The target is the chaperone NapD from Pectobacterium: MSTVWHVCSVVVHVKTERMAAVSDVLEKLPNVEVAASDSDTGKMAVVLESDSEDTLLKHIASIRELAGVLAVSLVYHQLDEQSQGEEIP

The starting binder is a nanobody: QVQLVESGGGLVQAGGSLRLSCAASGFTGKIIRMRWYRQAPGKEREWVAAITIRKGNTYYADSVKGRFTISRDNAKNTVYLQMNSLKPEDTAVYYCNVLEQIDLYSPRPYWGQGTQVTVSA

The predicted pose of the binder on its target:
């Protein structure tokens, strides 16, 4: 049985006054990490991972619903990692 | 460019142990995640274990839970995979994978060349 680990990176755009509160919520989630942030623009790079793609999508949807979150944009998704593994010499 | 050096593979009998290492260098951004994958002959590459760099949270595939332990040494930018109670089914090339965050929009994945682990019955 194969096990696949899904990883994605999103940019979360927040109202700047809400960035600390949103960050606090994200930091409490075990599969979520704030990898970078820019307080001038209200943008945060957020990495999510799980053994289930559905779980990632649910987390992204939950992040979009947090107070002060204006947008969530996908930057990177794991699909290329599965295909790359078969090409290593 | 990021370079990943895996080591610690080898031949071991079933029930034995090995400790793999993966050292990362040459990065310009932050290494935010280090992971182990493996690929047995004729099979798809599968994820084995992951550790988050800042929080230190660990995650394992069901097939290795309780037997493998991932850990890290932040000072050396090195991740380890302690493999105990090895089975012939664990025979594979083990690859280190890292994710480097350069800026908000440029996460970059990198793969090592792999280290062979062979578990004899």
């Amino acid at each position: 049985m194969s096990t696949v680990w899904h990883v994605c990176s999103v940019v979360v755009h927040v109202k700047t006054e809400r960035m600390a509160a949103v960050s606090d919520v994200l930091e409490k989630l075990p599969n979520v990490e704030v990898a970078a942030s820019d307080s001038d623009t209200g943008k945060m790079a957020v990495v999510l991972e799980s053994d289930s793609e559905d779980t990632l999508l649910k987390h992204i949807a939950s992040i979009r619903e947090l107070a002060g979150v204006l947008a969530v944009s996908l930057v990177y998704h794991q699909l290329d990692e599965q295909s790359q593994g078969e090409e290593i010499p | 460019q990021v370079q990943l050096v895996e080591s610690g593979g080898g031949l071991v009998q079933a029930g034995g142990s090995l400790r793999l290492s993966c050292a990362a260098s040459g990065f310009t951004g932050k290494i935010i995640r280090m992971r182990w994958y493996r690929q047995a002959p004729g099979k798809e590459r599968e994820w084995v274990a992951a550790i988050t760099i800042r929080k230190g949270n660990t995650y394992y595939a069901d097939s290795v839970k309780g037997r493998f332990t991932i850990s890290r040494d932040n000072a050396k930018n090195t991740v380890y995979l302690q493999m105990n109670s090895l089975k012939p089914e664990d025979t594979a090339v083990y690859y280190c994978n890292v994710l480097e965050q350069i800026d908000l929009y440029s996460p970059r994945p990198y793969w090592g060349q792999g280290t062979q682990v062979t578990v004899s019955a």

The site lies mostly on NapD's strands, where Trp5, Val7, Val11, Ala35, Val47 and Tyr76 offer nonpolar surface, accompanied by the charges of Glu33, Lys43 and Glu49. It extends to helical Glu27 and a loop carrying Pro30 and Asn31. Numbering is sequential along each chain and follows no antibody scheme. All structures and outcomes here are computed, and none is measured. Each variant is compared with its parent, the best design so far.

With Ile32Phe/Arg54Tyr/Leu99Asp introduced, the predicted affinity of the binder holds steady. The mutations enlarge a CDR1 side chain, remove a positive charge from CDR2 and put a negative one in CDR3. Neither this variant nor the starting nanobody can be placed reliably on NapD, so there are no contacts to interpret, and the parent stays.

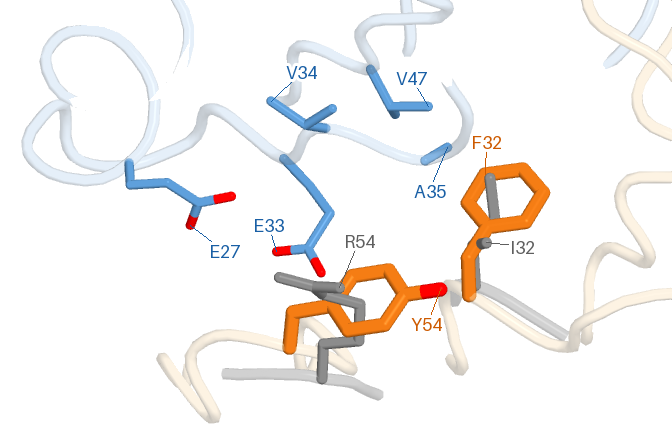
Arg54Tyr and Ile32Phe, with old side chains in gray, new ones in orange, and target Glu27, Glu33, Val34, Ala35 and Val47 in blue. Here and below, any dashes link polar atoms that lie close in one sampled model; the description keeps to bonds found in a majority of the models.

The Lys30Arg variant is expected to bind on par with the parent. In CDR1, the arginine forms a salt bridge with target Glu33 and hydrogen bonds to the backbone of Val34 and Ala35. These are natural partners for a guanidinium group, but they bring no clear gain here, and the mutation is not kept.

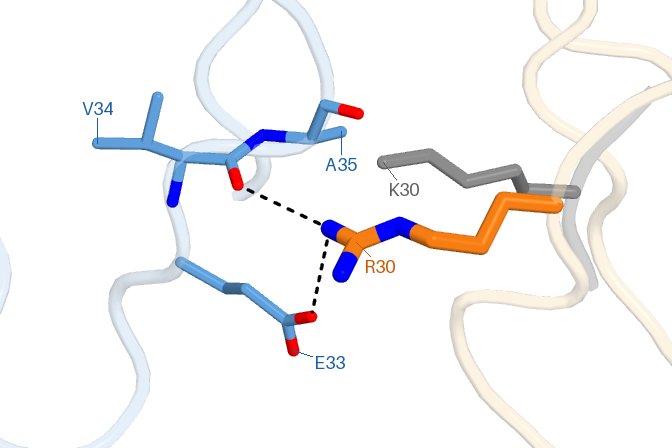
Lys30Arg beside target Glu33, Val34 and Ala35.

The modelled interaction between NapD and the Leu104Ser variant is essentially unaffected. Exchanging a hydrophobic CDR3 side chain for a small polar one leaves the binding mode unresolved, and the starting sequence remains the parent.

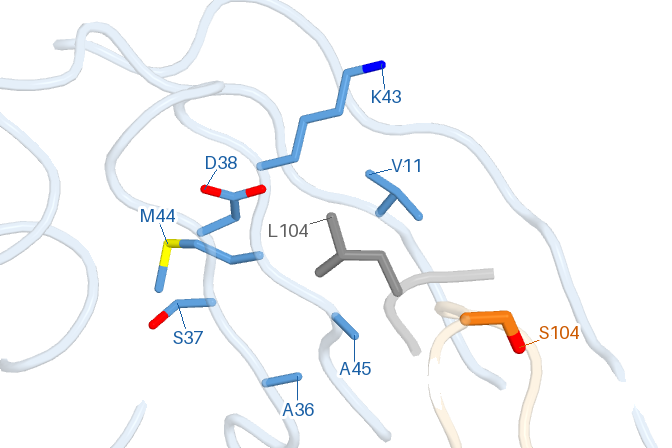
Leu104Ser with target Val11, Ala36 to Asp38, and Lys43 to Ala45.

With Lys30Phe/Pro109Ile, predicted affinity stays about level. The phenylalanine rests on target Ala35, while the CDR3 isoleucine only grazes target Tyr76, Gly85 and Glu86. This modest packing apparently adds little, and neither mutation is retained.

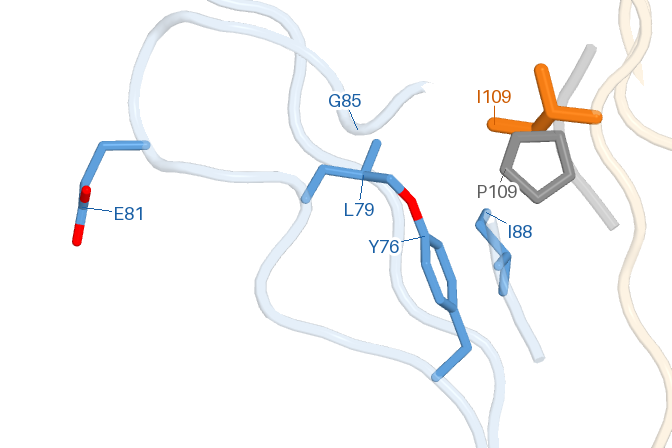
Pro109Ile with target Tyr76, Leu79, Glu81, Gly85 and Ile88.

Ile32Tyr/Tyr59Leu/Pro109Ser is predicted to bind about as well as the parent. The binder's Tyr32 lies against target Glu33, Ala35 and Val47, its Leu59 in CDR2 meets target Asn31, and its Ser109 brushes target Ser83. With no settled parent structure for comparison, we cannot tell what these contacts replace. The parent is unchanged.

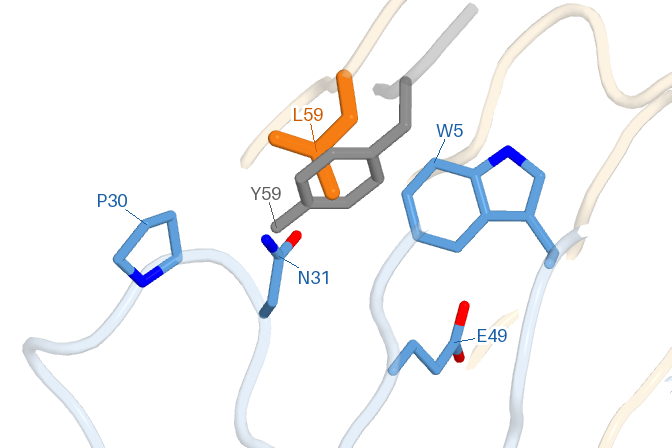
Tyr59Leu near target Trp5, Pro30, Asn31 and Glu49.

The computed interaction benefits from Tyr59Trp/Leu104Ile, and this variant becomes the parent. Where the starting design has no defined position, binder Trp59 now packs against target Trp5 and Asn31, and binder Ile104 nestles among target Val11, Ala36, Ser37, Asp38, Lys43 and Met44. The broader ring and the β-branched side chain may help seat CDR2 and CDR3 on separate patches, though their contributions cannot be separated.

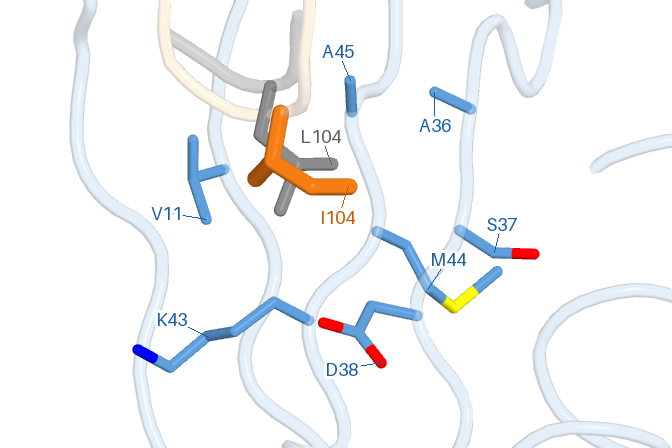
Leu104Ile among target Val11, Ala36 to Asp38, and Lys43 to Ala45.

With Thr52Tyr/Asn97His introduced, predicted affinity falls. In the parent, Thr52 of CDR2 lightly touches target Glu33 and Glu49, and Asn97 of CDR3 just reaches target Gln78. The variant loses its defined orientation and is dropped. Either larger side chain could crowd the interface, but there are no dependable contacts to confirm that.

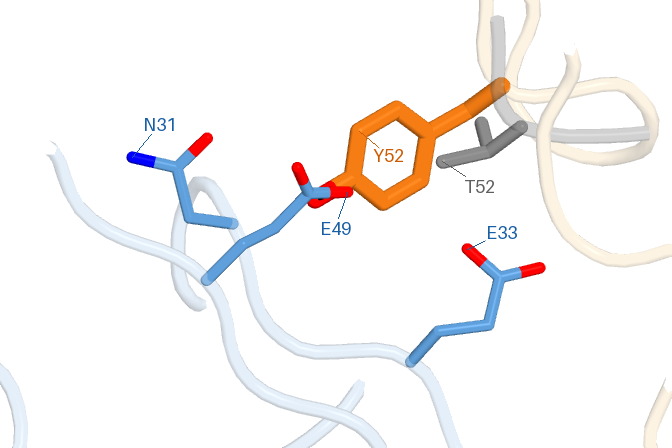
Thr52Tyr near target Asn31, Glu33 and Glu49.

The Thr52Tyr/Gln101Met/Tyr105Trp variant is expected to bind more weakly than the parent. Beforehand, Gln101 in CDR3 sits against target Ala35, while binder Tyr105 packs on target Val11 and hydrogen bonds to Lys43. Afterwards, no convincing arrangement emerges, and the parent stands. Tyrosine at 52 is a suspect because the previous variant shares it, but it is never tested alone.

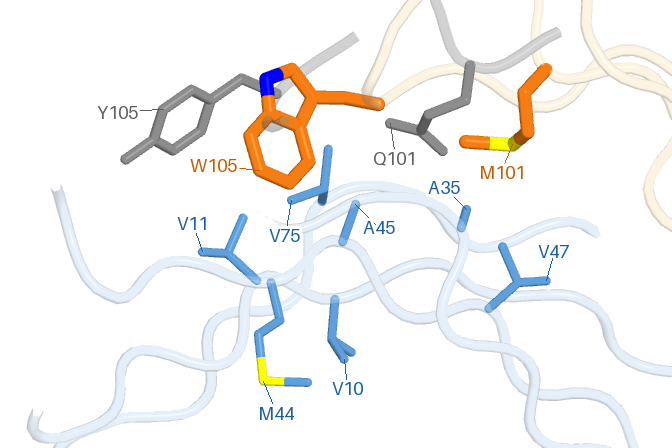
Tyr105Trp and Gln101Met with target residues including Val11, Ala35, Met44 and Ala45.

The modelled interaction strengthens with Arg33Ile alone, which is carried forward. This CDR1 arginine packs against target Val7 and Glu49 and forms a salt bridge with the latter, whereas isoleucine packs against Val47 and Glu49. Elsewhere, binder Ile32 gains contact with target Glu33, binder Arg35 with target Trp5, and binder Lys55 hydrogen bonds to the backbone of target Leu26. A salt bridge does not always repay the cost of burying a charge, and a compact hydrophobe probably suits these valines better while letting its neighbours settle.

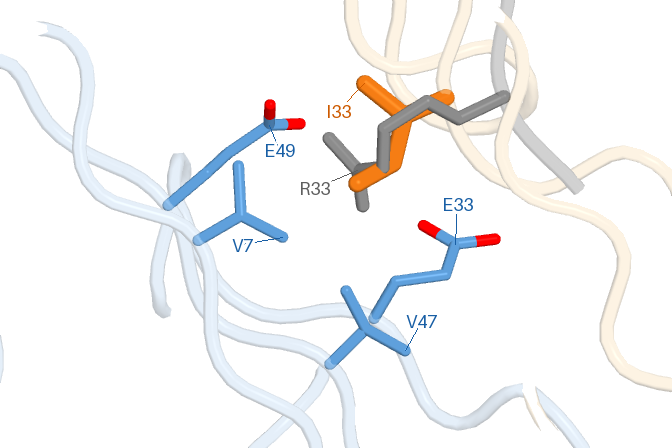
Arg33Ile beside target Val7, Glu33, Val47 and Glu49.

With Lys30Arg/Thr52Ser/Pro109Thr, predicted affinity rises, and all three pass into the parent. The binder's Lys30 only skims target Val34 and Ala35, but arginine hydrogen bonds to the Ala35 backbone. Serine gives up the old threonine's faint contact with target Pro30 and Glu49, Thr109 loses proline's packing on target Tyr76, and binder Leu99 also leaves that ring. The new hydrogen bond is the visible gain, yet Lys30Arg alone is neutral in the starting sequence, so the contacts do not fully explain the result.

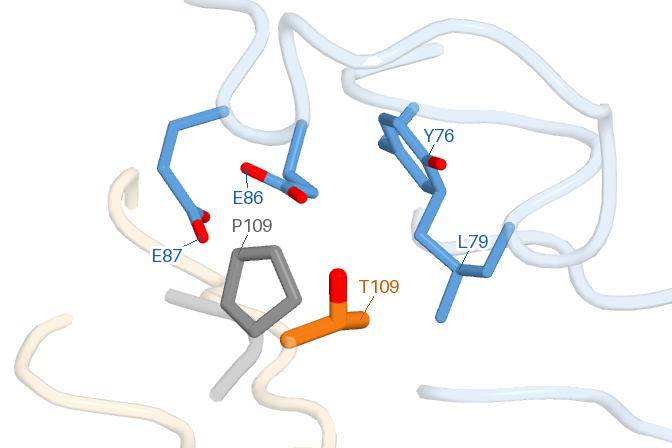
Pro109Thr with target Tyr76, Leu79, Glu86 and Glu87.

Trp59Ala/Tyr105Val is predicted to bind less tightly and is set aside. Of the tryptophan's target partners, Trp5, Pro30 and Asn31, alanine keeps only Trp5. Valine hardly reaches target Val11 and cannot make tyrosine's hydrogen bond to Lys43. Binder Asn57 also loses its hydrogen bond to the target Pro30 backbone. New packing on target Val4 and Val7 apparently cannot make up for removing both aromatic rings.

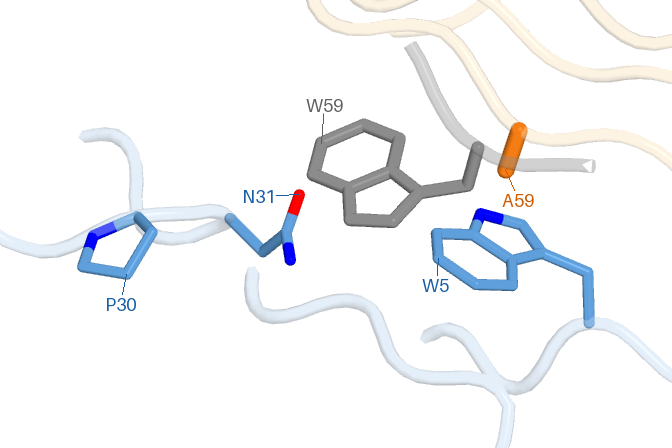
Trp59Ala beside target Trp5, Pro30 and Asn31.

The computed interaction suffers with Arg35Glu/Thr109Leu, so the parent is retained. Binder Arg35 lies against target Trp5, whereas glutamate hydrogen bonds to target Gln78 but sits close to the negative charge of Glu49. The new leucine, replacing a threonine with no lasting contact, packs on Gln78, and binder Tyr37 gains a hydrogen bond to that same target residue. Charge repulsion plausibly outweighs these additions, although the glutamate is not tested alone.

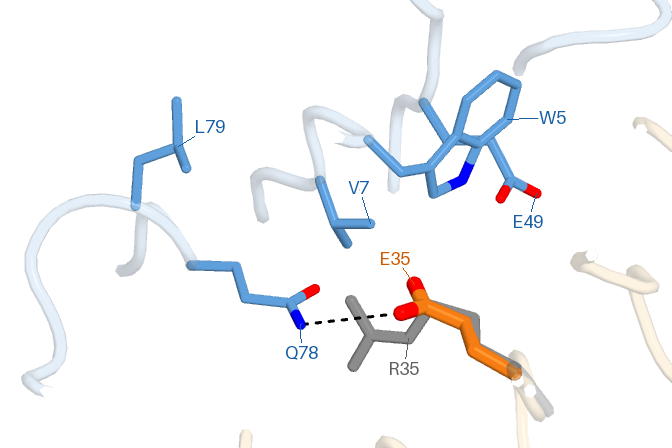
Arg35Glu with target Trp5, Val7, Glu49, Gln78 and Leu79.

With Ile32Ala/Arg35Tyr/Tyr105His introduced, predicted affinity falls sharply. Alanine only brushes target Glu33, Ala35 and Val47, where isoleucine packs properly, and histidine keeps contact with target Val11 but loses the hydrogen bond to Lys43. The new tyrosine stays on target Trp5 and adds Val7. Despite some gains elsewhere, binder Arg30 loses its bond to the target Ala35 backbone, and binder Arg54 its packing on target Glu33. This suggests a looser grip along that strand, and the variant is discarded.

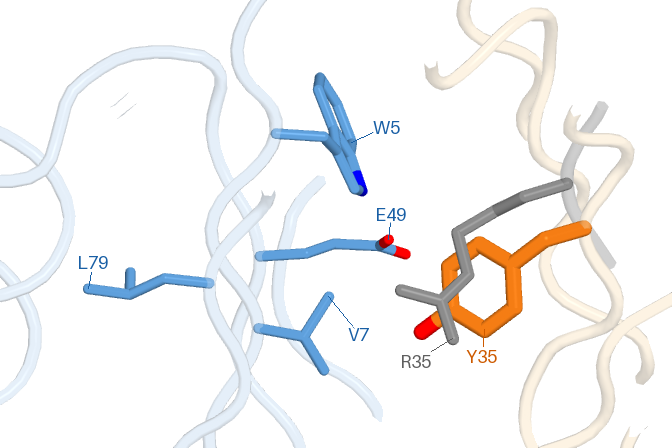
Arg35Tyr with target Trp5, Val7, Glu49 and Leu79.

The Gln101Asn variant is expected to bind far more weakly than the parent and is not kept. Glutamine packs against target Ala35 and Ala45, but with asparagine the nanobody no longer has a well-defined place on NapD. The amide survives and only one methylene is removed, so reach probably matters here: the small target alanines may leave a space that the longer side chain fills.

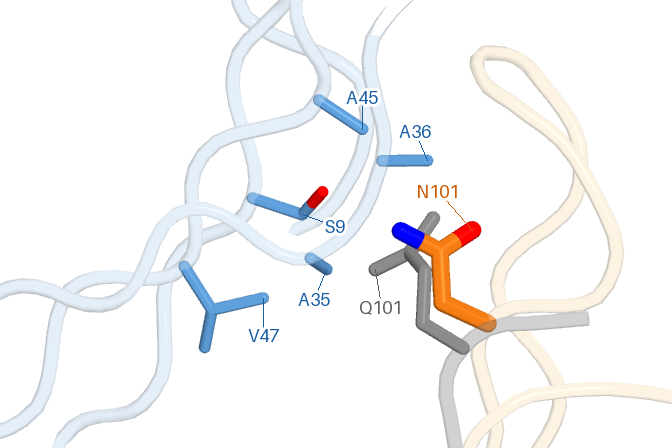
Gln101Asn among target Ser9, Ala35, Ala36, Ala45 and Val47.

The modelled interaction weakens with Arg54Trp/Pro107Ile, and neither mutation is adopted. Tryptophan preserves the packing on target Glu33 but forfeits arginine's salt bridges to Glu27 and Glu33. In CDR3, isoleucine retains proline's contacts with target Ser9 and Tyr76 but misses Val75. Binder Trp59 also trades target Pro30 and Asn31 for Glu49. Lost charge pairing and an altered CDR3 shape are both reasonable explanations.

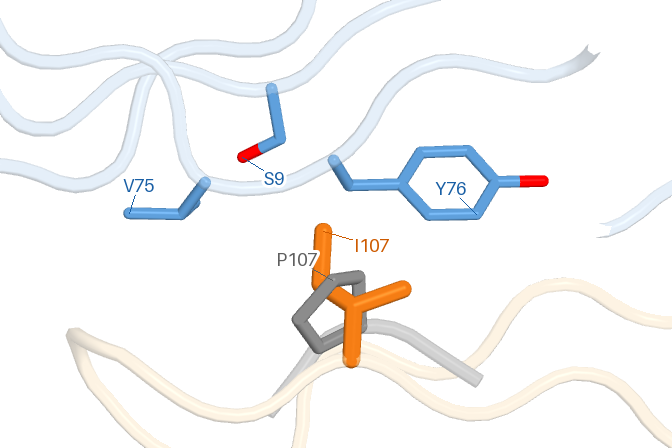
Pro107Ile beside target Ser9, Val75 and Tyr76.

With Arg30Gly/Ala50Met/Leu99Asn, predicted affinity drops steeply, leaving the parent in place. Glycine loses the hydrogen bond to the target Ala35 backbone. Asparagine exchanges leucine's packing on target Val47 for glancing contacts with Val7, Tyr76 and Gln78. Methionine in CDR2 keeps alanine's contact with target Trp5 and extends to Glu49. A polar amide seems a poor match for this largely nonpolar patch, but any of the three mutations could contribute.

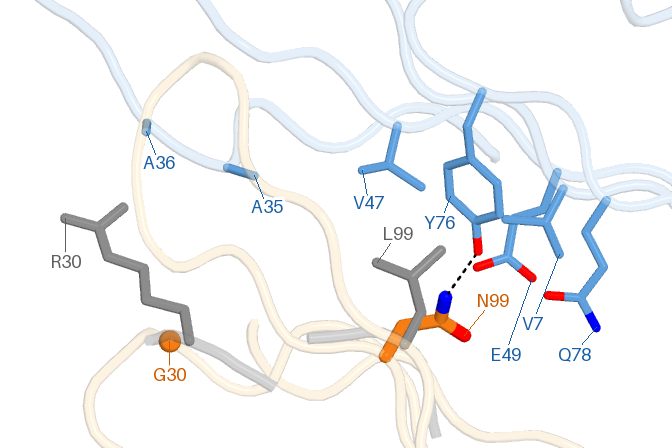
Leu99Asn and Arg30Gly with target residues including Val7, Ala35, Val47 and Tyr76.

The Trp59Tyr/Leu99Phe variant is predicted to bind more strongly, and both mutations are kept. Tyrosine, the original residue at 59, still packs on target Trp5 and Asn31, and its hydroxyl allows hydrogen bonds to Asn31 and the Pro30 backbone. Phenylalanine spans target Val7, Val47 and Tyr76, where leucine reaches only Val47. Binder Ile33 and Arg35 also gain contact with target Val7, and binder Gln101 hydrogen bonds to target Ser9. Fuller packing and better polar pairing may both contribute.

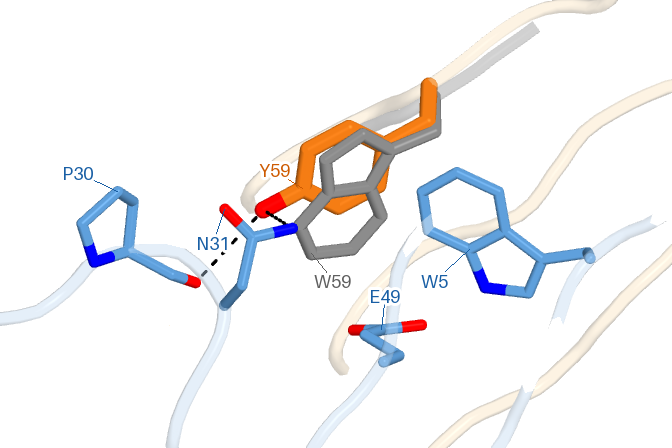
Trp59Tyr near target Trp5, Pro30, Asn31 and Glu49.

This last variant is the best of the run, with a confidently modelled interface and far better predicted binding than the start. It carries Lys30Arg/Arg33Ile/Thr52Ser/Leu99Phe/Leu104Ile/Pro109Thr, and its sequence is: QVQLVESGGGLVQAGGSLRLSCAASGFTGRIIIMRWYRQAPGKEREWVAAISIRKGNTYYADSVKGRFTISRDNAKNTVYLQMNSLKPEDTAVYYCNVFEQIDIYSPRTYWGQGTQVTVSA

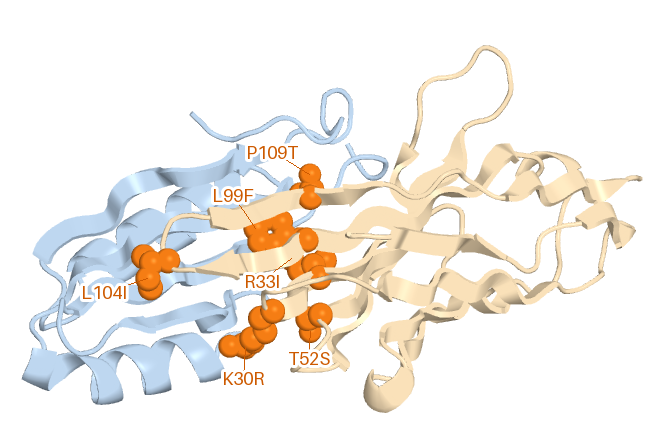
The final complex, with NapD in pale blue, the nanobody in pale orange, and side chains that differ from the start as orange spheres.

Against NapD, the predictions favor hydrophobic cover for the strands. The binder's Ile32, Ile33 and Phe99 supply it around target Val7, Ala35, Val47 and Tyr76, with Ile104 beside target Val11 and Met44, and Pro107 against target Val75 and Tyr76. They also favor polar groups with enough reach to pack and hydrogen bond at once: Gln101 toward target Ser9, Tyr105 toward target Lys43, and Tyr59 toward the target's Pro30 and Asn31 loop, where tryptophan also serves.

Around this core, the models favor positive side chains facing NapD's acids and backbone carbonyls. In the final complex, binder Arg30, Arg54 and Lys55 engage the target's Glu27 and Glu33 region, while binder Arg35 lies on target Trp5 and pairs with Asp80.

The clearest things to avoid, each isolated by a single mutation, are arginine in place of isoleucine at binder position 33 and shortening Gln101 to asparagine. With less certainty, because the mutations come in groups, the predictions also disfavor an acid at 35, tyrosine at 52, loss of arginine at 30 or 54, smaller side chains at 32, 59 or 105, and a polar residue at 99 once the interface has formed.